# Reading a minibinder's interface with a NUDIX hydrolase

A 78-residue helical minibinder sits against a NUDIX hydrolase from the Rhizobium/Agrobacterium group, mainly through its first two helices. All structures and binding effects here are computed, and none is measured.

Target sequence: MRFYQPPSAPTARKGAGCMIMARKTGRFLMCKRAVNTPYALCWASFGGKSEGSESAEQTARREAFEETGHRIDGPVEHLFHFELSTFSFDTFIATVEEEFEPRLNSESEDASWMTLEDIPENVHDGLRAILEDKITVNRLVRHVESTSGRWCDFDRIFRKA

Starting binder: MEKSEKVIDVLFNAADEEKDPQLKGKIWRLGENMAFAMTDDVSIDKGKKLIDRLNATPEQREKLLEIYKKAVEIVESQ

The predicted pose of the binder on its target:
Amino acid sequence: MRFYQPPSAPTARKGAGCMIMARKTGRFLMCKRAVNTPYALCWASFGGKSEGSESAEQTARREAFEETGHRIDGPVEHLFHFELSTFSFDTFIATVEEEFEPRLNSESEDASWMTLEDIPENVHDGLRAILEDKITVNRLVRHVESTSGRWCDFDRIFRKA
Amino acid sequence: MEKSEKVIDVLFNAADEEKDPQLKGKIWRLGENMAFAMTDDVSIDKGKKLIDRLNATPEQREKLLEIYKKAVEIVESQ
């Protein structure tokens, strides 16, 4: 007796985003989501659903521009691939030379440049997934230290699940 | 994770079919949030908690909960 046959080719659902770091400070731009949006009042990086035939990197750059008003033209480095069923989400590290003043859209009510250690507890679940993955946090810390020279306190950044 | 993965897929299909752009986006976010939660808990209480994080209007919340309940029923009827 057959009960359930999953779709033979389920439609892939893809998102991507980036964590934006300033090389000179080793700090990341975090935004606080607006009260009338999903994840209201949670701190997050930038990202969203892929459109058309965009690569994950193209999605991350487009979402960063849409959410901050700042075009990420420099190199990005892949940090984390999340996948469950037909859903996937790729996170990159985007590096800018200096901290900039973001032009927030209606989805965010505040922004702050902060160290990884200072990221508040109340974060978007996508960012939480990164901070709870020990291998990814190690890679993130090494990238910050090698790129900015800022030493990171791994134990203050890694969050046990 | 078997149940939650199937529910997530039904939610994403519901988002594809939704014509109201604001509700469509929130259905997609519901699926995304459920995926990131990494849980096999598909209870109605879990659905309510996930929907609470979407900051939906009362009307949207009612529709999202109905969509979630239907997704669970579809999966559990298999």

On binder helix 1, Phe12, Asn13 and Asp16 meet target Arg13. On helix 2, Trp28, Glu32, Ala35 and Phe36 gather around target Phe87. Each mutant is built from and compared with the reference, the best design so far. Edits always name binder residues.

## 1. Asp16→Tyr

Asp16→Tyr would impair recognition of the target. True? True, recognition is predicted to suffer. Asp16, on helix 1, forms a salt bridge with target Arg13, and the mutant has no reliable pose. Neutral tyrosine presumably cannot replace that charge pairing.

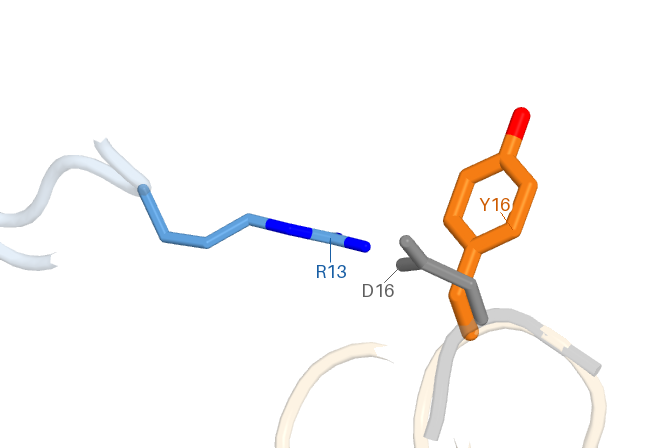
Asp16→Tyr beside target Arg13, with the old side chain gray, the new one orange and target residues blue. Dashes in these pictures mark polar contacts in a single prediction; some don't hold up in repeat predictions, and the text doesn't count them.

## 2. Asn33→Arg

If we introduce Asn33→Arg, should we expect the binder to improve? Yes, improvement is expected. The helix 2 asparagine only grazes target Tyr39 and Asp125. Arginine rests against the first and forms a salt bridge with the second, suggesting that its reach and charge help. The pose also shifts, bringing binder Phe36 against target Ala129. This mutant becomes the reference.

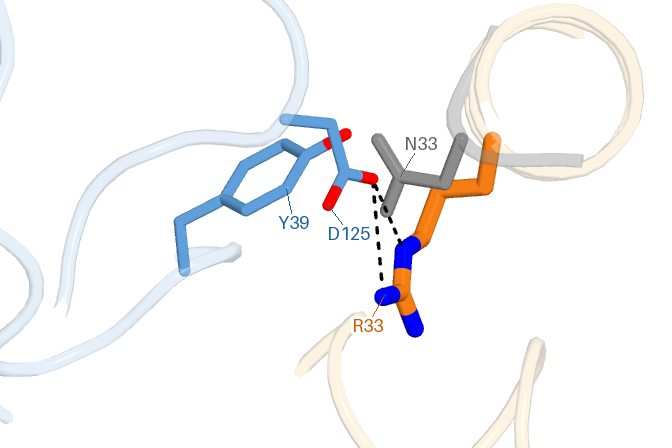
Asn33→Arg with target Tyr39 and Asp125.

## 3. Asn55→Ser

What's Asn55→Ser likely to do to binding? Likely diminish it. This loop asparagine lies against target Asn36 and Thr37, hydrogen-bonding to the Asn36 backbone. The shorter serine bonds to the target's Val35 and Thr37 backbone instead, while contacts with target Leu84 and Ser85 are rearranged. These exchanges do not clearly explain the decline.

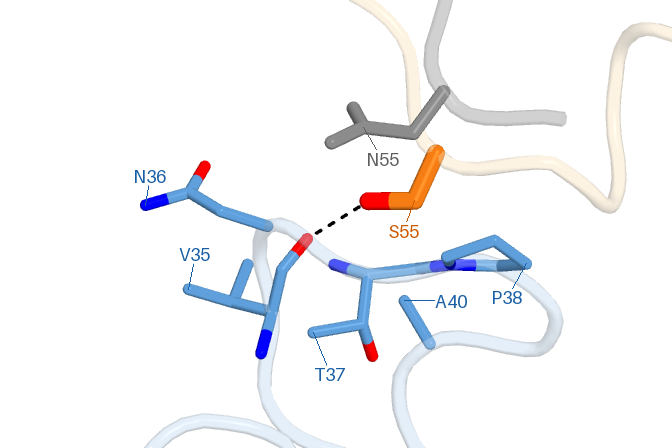
Asn55→Ser with target Val35, Asn36, Thr37, Pro38 and Ala40.

## 4. Glu2→Leu, Arg33→Asp and Lys46→Phe

Together, Glu2→Leu, Arg33→Asp and Lys46→Phe would impair recognition. True? Not true; predicted recognition improves greatly, and all three edits pass into the new reference.

Binder position 33 gives up target Tyr39 and Asp125 for a salt bridge with target Arg33 and a hydrogen bond to target His124. Either charge can apparently find a partner here. The pose shifts, and binder Asp16 gains a salt bridge with target Lys49. Positions 2, near the chain's start, and 46, on helix 3, make no lasting target contact before or after, but no edit can be credited alone.

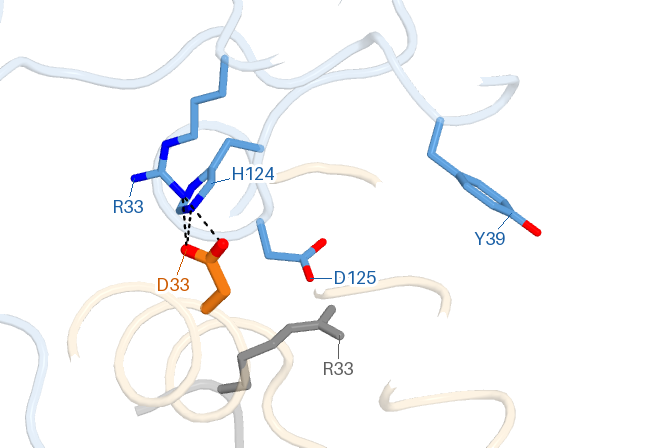
Arg33→Asp with target Arg33, Tyr39, His124 and Asp125.

## 5. Glu5→Ser, Arg29→Tyr and Glu32→Gln

Should we expect Glu5→Ser, Arg29→Tyr and Glu32→Gln to improve the binder? No, expect a steep decline. On helix 1, serine loses Glu5's hydrogen bonds to target Ser85. On helix 2, Arg29 bridges to target Glu67 and Glu107, whereas tyrosine merely brushes target Pro38. Gln32 keeps target Phe87 but loses Phe89. The pose moves and further salt bridges disappear. Lost charge pairing is a plausible cause, though the edits are not separated.

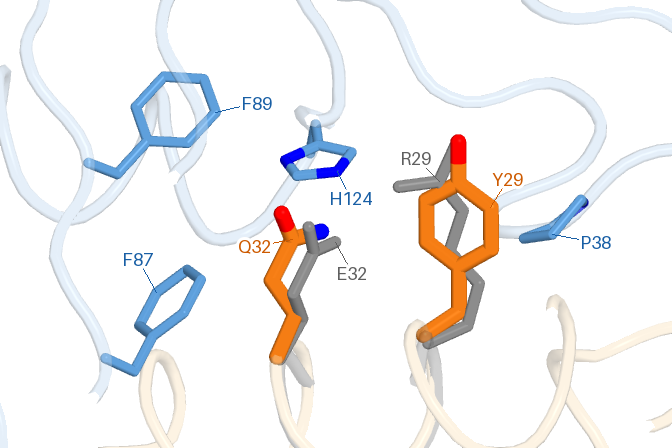
Arg29→Tyr and Glu32→Gln with target Pro38, Phe87, Phe89 and His124, the old binder overlaid on the new pose.

## 6. Phe12→Tyr

What's Phe12→Tyr likely to do to binding? Likely diminish it sharply. Phe12, on helix 1, nestles against target Arg13 and Phe87 and makes a backbone hydrogen bond with Arg13. With tyrosine, no dependable pose emerges. The added hydroxyl may lack room or a polar partner.

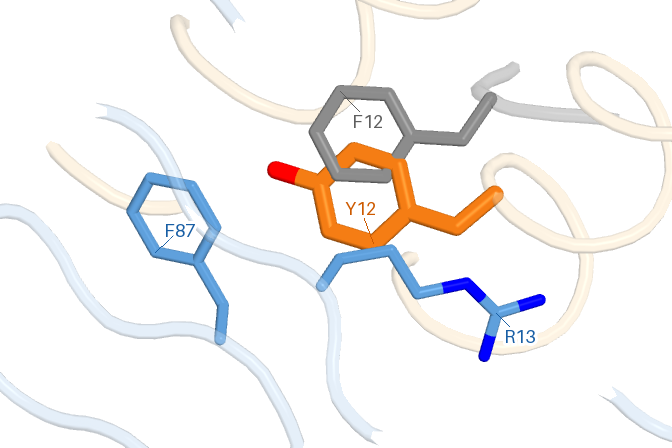
Phe12→Tyr with target Arg13 and Phe87.

## 7. Trp28→Phe

Trp28→Phe would impair recognition. True? True, and the predicted loss is large. The helix 2 tryptophan spans target Arg13, Lys49 and Phe87, and the mutant cannot be placed with confidence. A smaller ring probably covers too little of this surface.

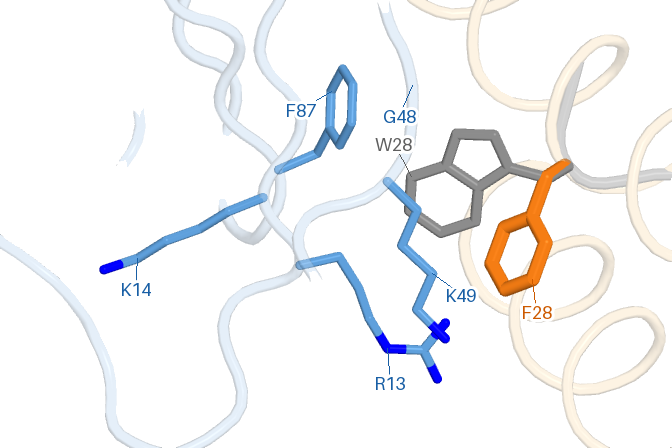
Trp28→Phe, overlaid on the reference pose, with target Arg13, Lys49 and Phe87.

## 8. Ala35→Asn

If we introduce Ala35→Asn, should we expect improvement? No, expect a severe decline. Ala35, on helix 2, presses its methyl group against target Phe87. Asparagine leaves the pose uncertain, perhaps because a larger, polar group suits this nonpolar spot poorly.

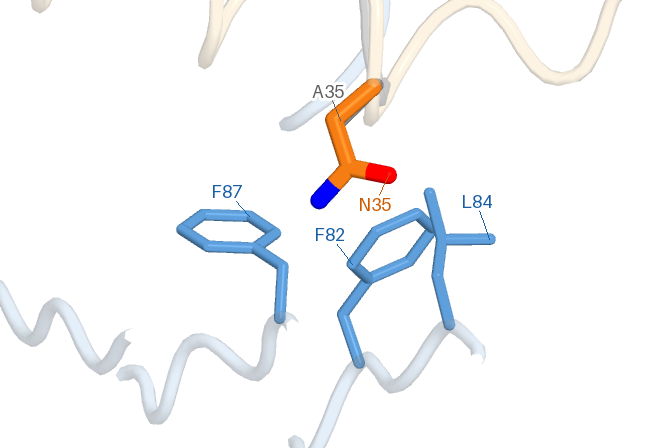
Ala35→Asn, overlaid on the reference pose, with target Phe82, Leu84 and Phe87.

## 9. Trp28→Ile, Ala37→His and Asn55→Asp

What are Trp28→Ile, Ala37→His and Asn55→Asp likely to do to binding? Likely weaken it greatly, with no trustworthy pose. Isoleucine removes the broad ring at position 28. Ala37, on helix 2, only skims target Asp125 and Arg128. Asn55 now lies against target Glu107 and Glu109, which could repel an aspartate. Any of the three may contribute.

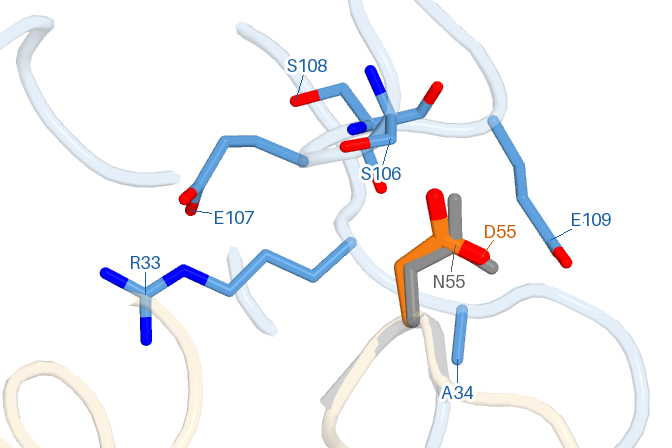
Asn55→Asp, overlaid on the reference pose, with target Arg33, Ser106, Glu107 and Glu109.

## 10. Glu32→Lys, Ala35→Leu and Phe36→Tyr

Glu32→Lys, Ala35→Leu and Phe36→Tyr would impair recognition. True? True, the prediction is much poorer and gives no settled pose. Binder Glu32 and Ala35 lie on target Phe87, while Phe36 fits among target Phe82, Phe89 and His124 to Gly126. Reversed charge, extra bulk and a new hydroxyl could each disturb this stretch of helix 2.

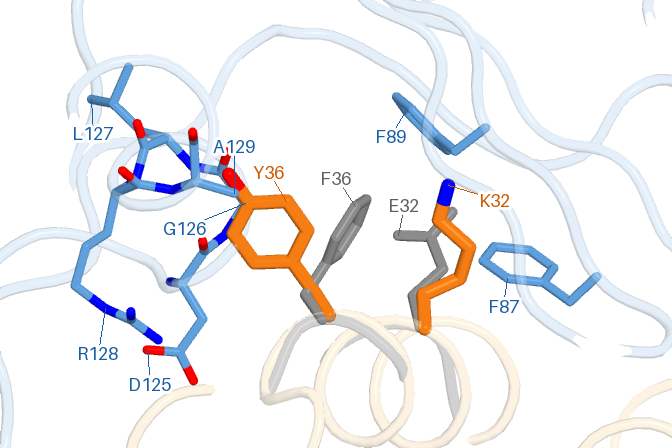
Phe36→Tyr and Glu32→Lys, overlaid on the reference pose, with target Phe87, Phe89, Asp125 and Gly126.

## 11. Asp16→Lys, Arg29→Tyr and Met38→Val

Should we expect improvement from Asp16→Lys, Arg29→Tyr and Met38→Val? No, expect a large decline, without a reliable pose. Lysine puts a positive charge where Asp16 pairs with target Arg13 and Lys49. Tyrosine removes the charge that Arg29 offers target Glu67 and Glu107, and valine shortens a loop residue touching target Phe82. Charge mismatch seems likely, but no edit is isolated.

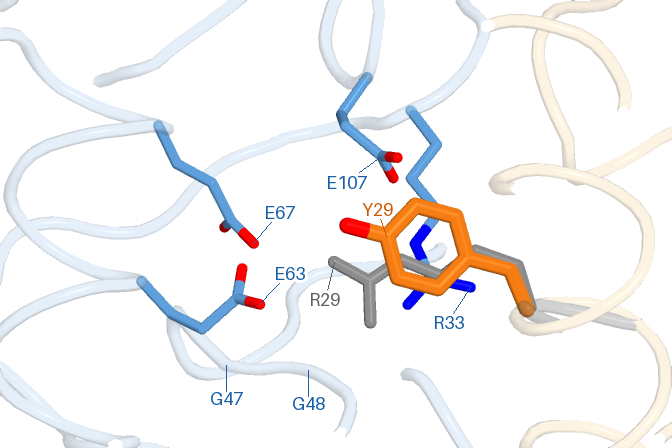
Arg29→Tyr, overlaid on the reference pose, with target Arg33, Gly47, Glu67 and Glu107.

## 12. Gln22→Asn, Phe36→Leu and Leu54→Gln

What are Gln22→Asn, Phe36→Leu and Leu54→Gln likely to do to binding? Likely reduce it greatly, leaving the pose unresolved. Gln22, on helix 2, only grazes target Ser106, and the loop's Leu54 just reaches target Arg33 and Ala34. Losing the Phe36 ring beside target Phe82 and Phe89 is therefore the main suspect, though it is not tested alone.

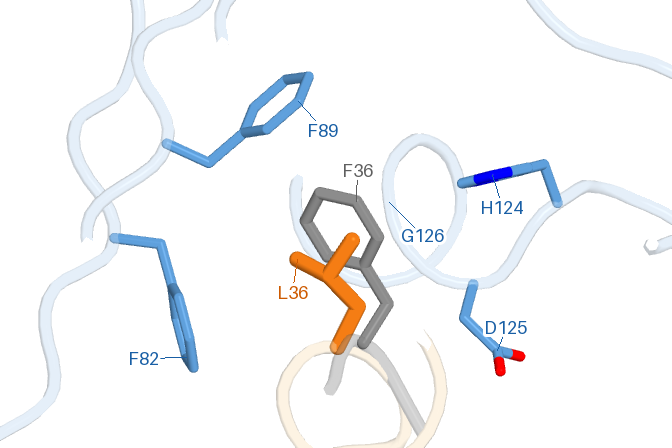
Phe36→Leu with target Phe82, Phe89, His124, Asp125 and Gly126.

## 13. Glu32→Leu

Glu32→Leu would impair recognition. True? True, predicted recognition falls sharply. Leucine lies against target Phe87 and Phe89 just as glutamate does, and the only contact lost is between binder Trp28 and target Arg13. That hardly explains so large a drop. Glutamate's charge may matter, since every mutant replacing it fares poorly.

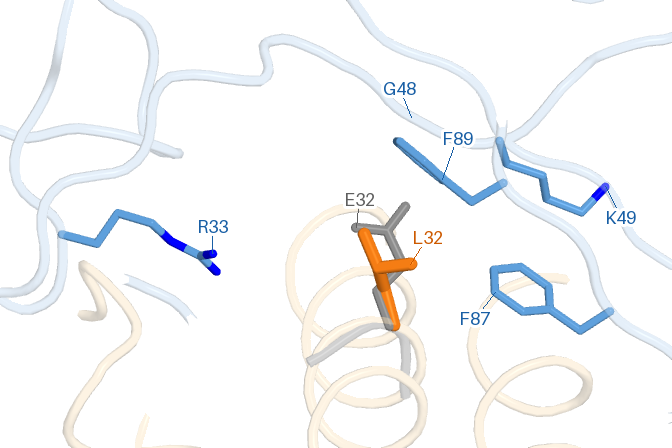
Glu32→Leu with target Arg33, Lys49, Phe87 and Phe89.

## 14. Ile8→Val

If we introduce Ile8→Val, should we expect improvement? No, expect no meaningful change. The helix 1 isoleucine scarcely reaches target Leu84, and the shorter valine makes no lasting contact. Binder Asp9 gains a salt bridge with target Arg13, while Phe12 and Lys26 each lose a hydrogen bond. Position 8 seems peripheral, and the reference keeps isoleucine.

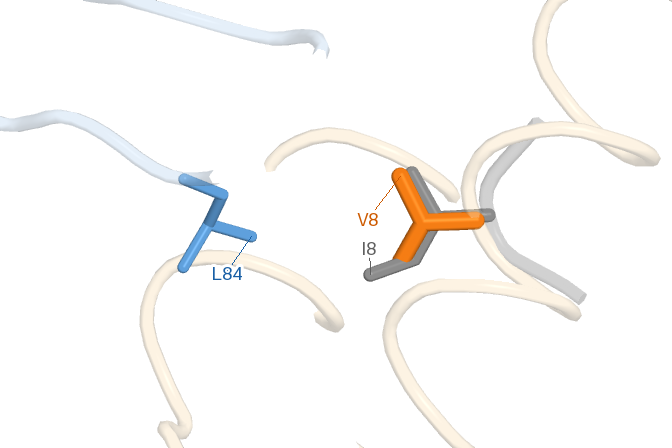
Ile8→Val beside target Leu84.

## 15. Glu5→Asn, Glu32→Ala and Ala35→Gly

What are Glu5→Asn, Glu32→Ala and Ala35→Gly likely to do to binding? Likely diminish it greatly, with no credible pose. Glu5 hydrogen-bonds to target Ser85, and the other two positions cover target Phe87. All three side chains shrink, which may strip away contact, and glycine may also loosen helix 2.

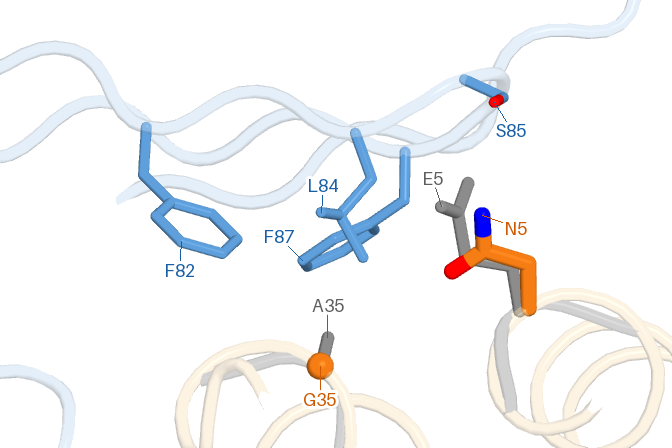
Glu5→Asn and Ala35→Gly, overlaid on the reference pose, with target Phe82, Leu84, Ser85 and Phe87.

## 16. Lys26→Arg

Lys26→Arg would impair recognition. True? Not true; recognition is predicted to improve. The helix 2 lysine hydrogen-bonds to the backbone of target Ser106. Arginine keeps that bond, adds another to Ser106, and lies against target Glu107 with a salt bridge. Its broad guanidinium group probably lets it serve both partners. This mutant becomes the reference.

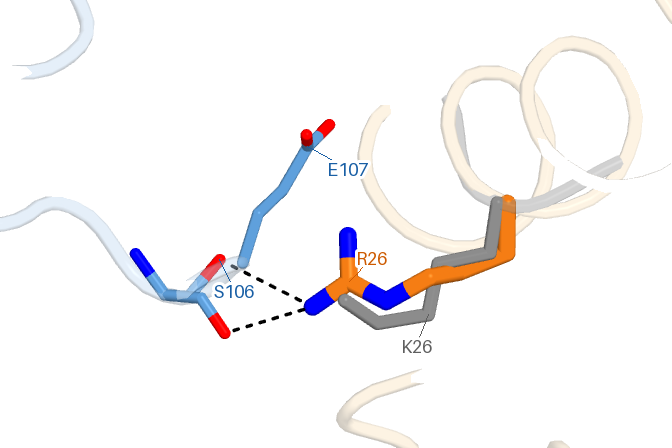
Lys26→Arg with target Ser106 and Glu107.

## What this target wants from a binder

The best design carries Glu2→Leu, Lys26→Arg, Asn33→Asp and Lys46→Phe. It has a confidently modelled interface and is predicted to bind far better than the start.

Final binder: MLKSEKVIDVLFNAADEEKDPQLKGRIWRLGEDMAFAMTDDVSIDFGKKLIDRLNATPEQREKLLEIYKKAVEIVESQ

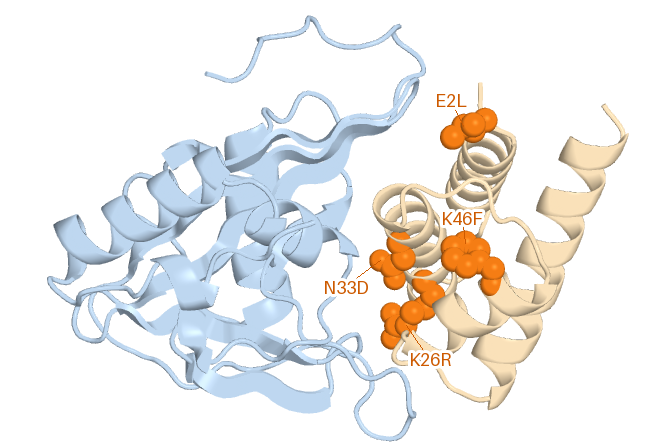
The final complex, with the target pale blue, the binder pale orange and side chains that differ from the start as orange spheres.

The predictions favor a closely fitted core over the target's Phe82, Phe87 and Phe89: phenylalanine at binder position 12, tryptophan at 28, glutamate at 32 and a small alanine at 35. Phenylalanine at 36 appears to belong here too, although it is only changed alongside other residues.

Around that core, they favor complementary charges. Binder Asp16 faces target Arg13 and Lys49, binder Asp33 faces target Arg33, and binder Arg26 and Arg29 face target Glu107, with Arg29 also reaching Glu67. Binder Glu5 and Asn55 add hydrogen bonds to target Ser85 and Ser106, respectively.

The predictions argue against removing these charges, adding a hydroxyl at position 12, shrinking the ring at 28 or placing a larger polar group at 35. They also warn against assuming that a hydrophobic side chain will do better beside aromatic residues, as leucine at 32 shows.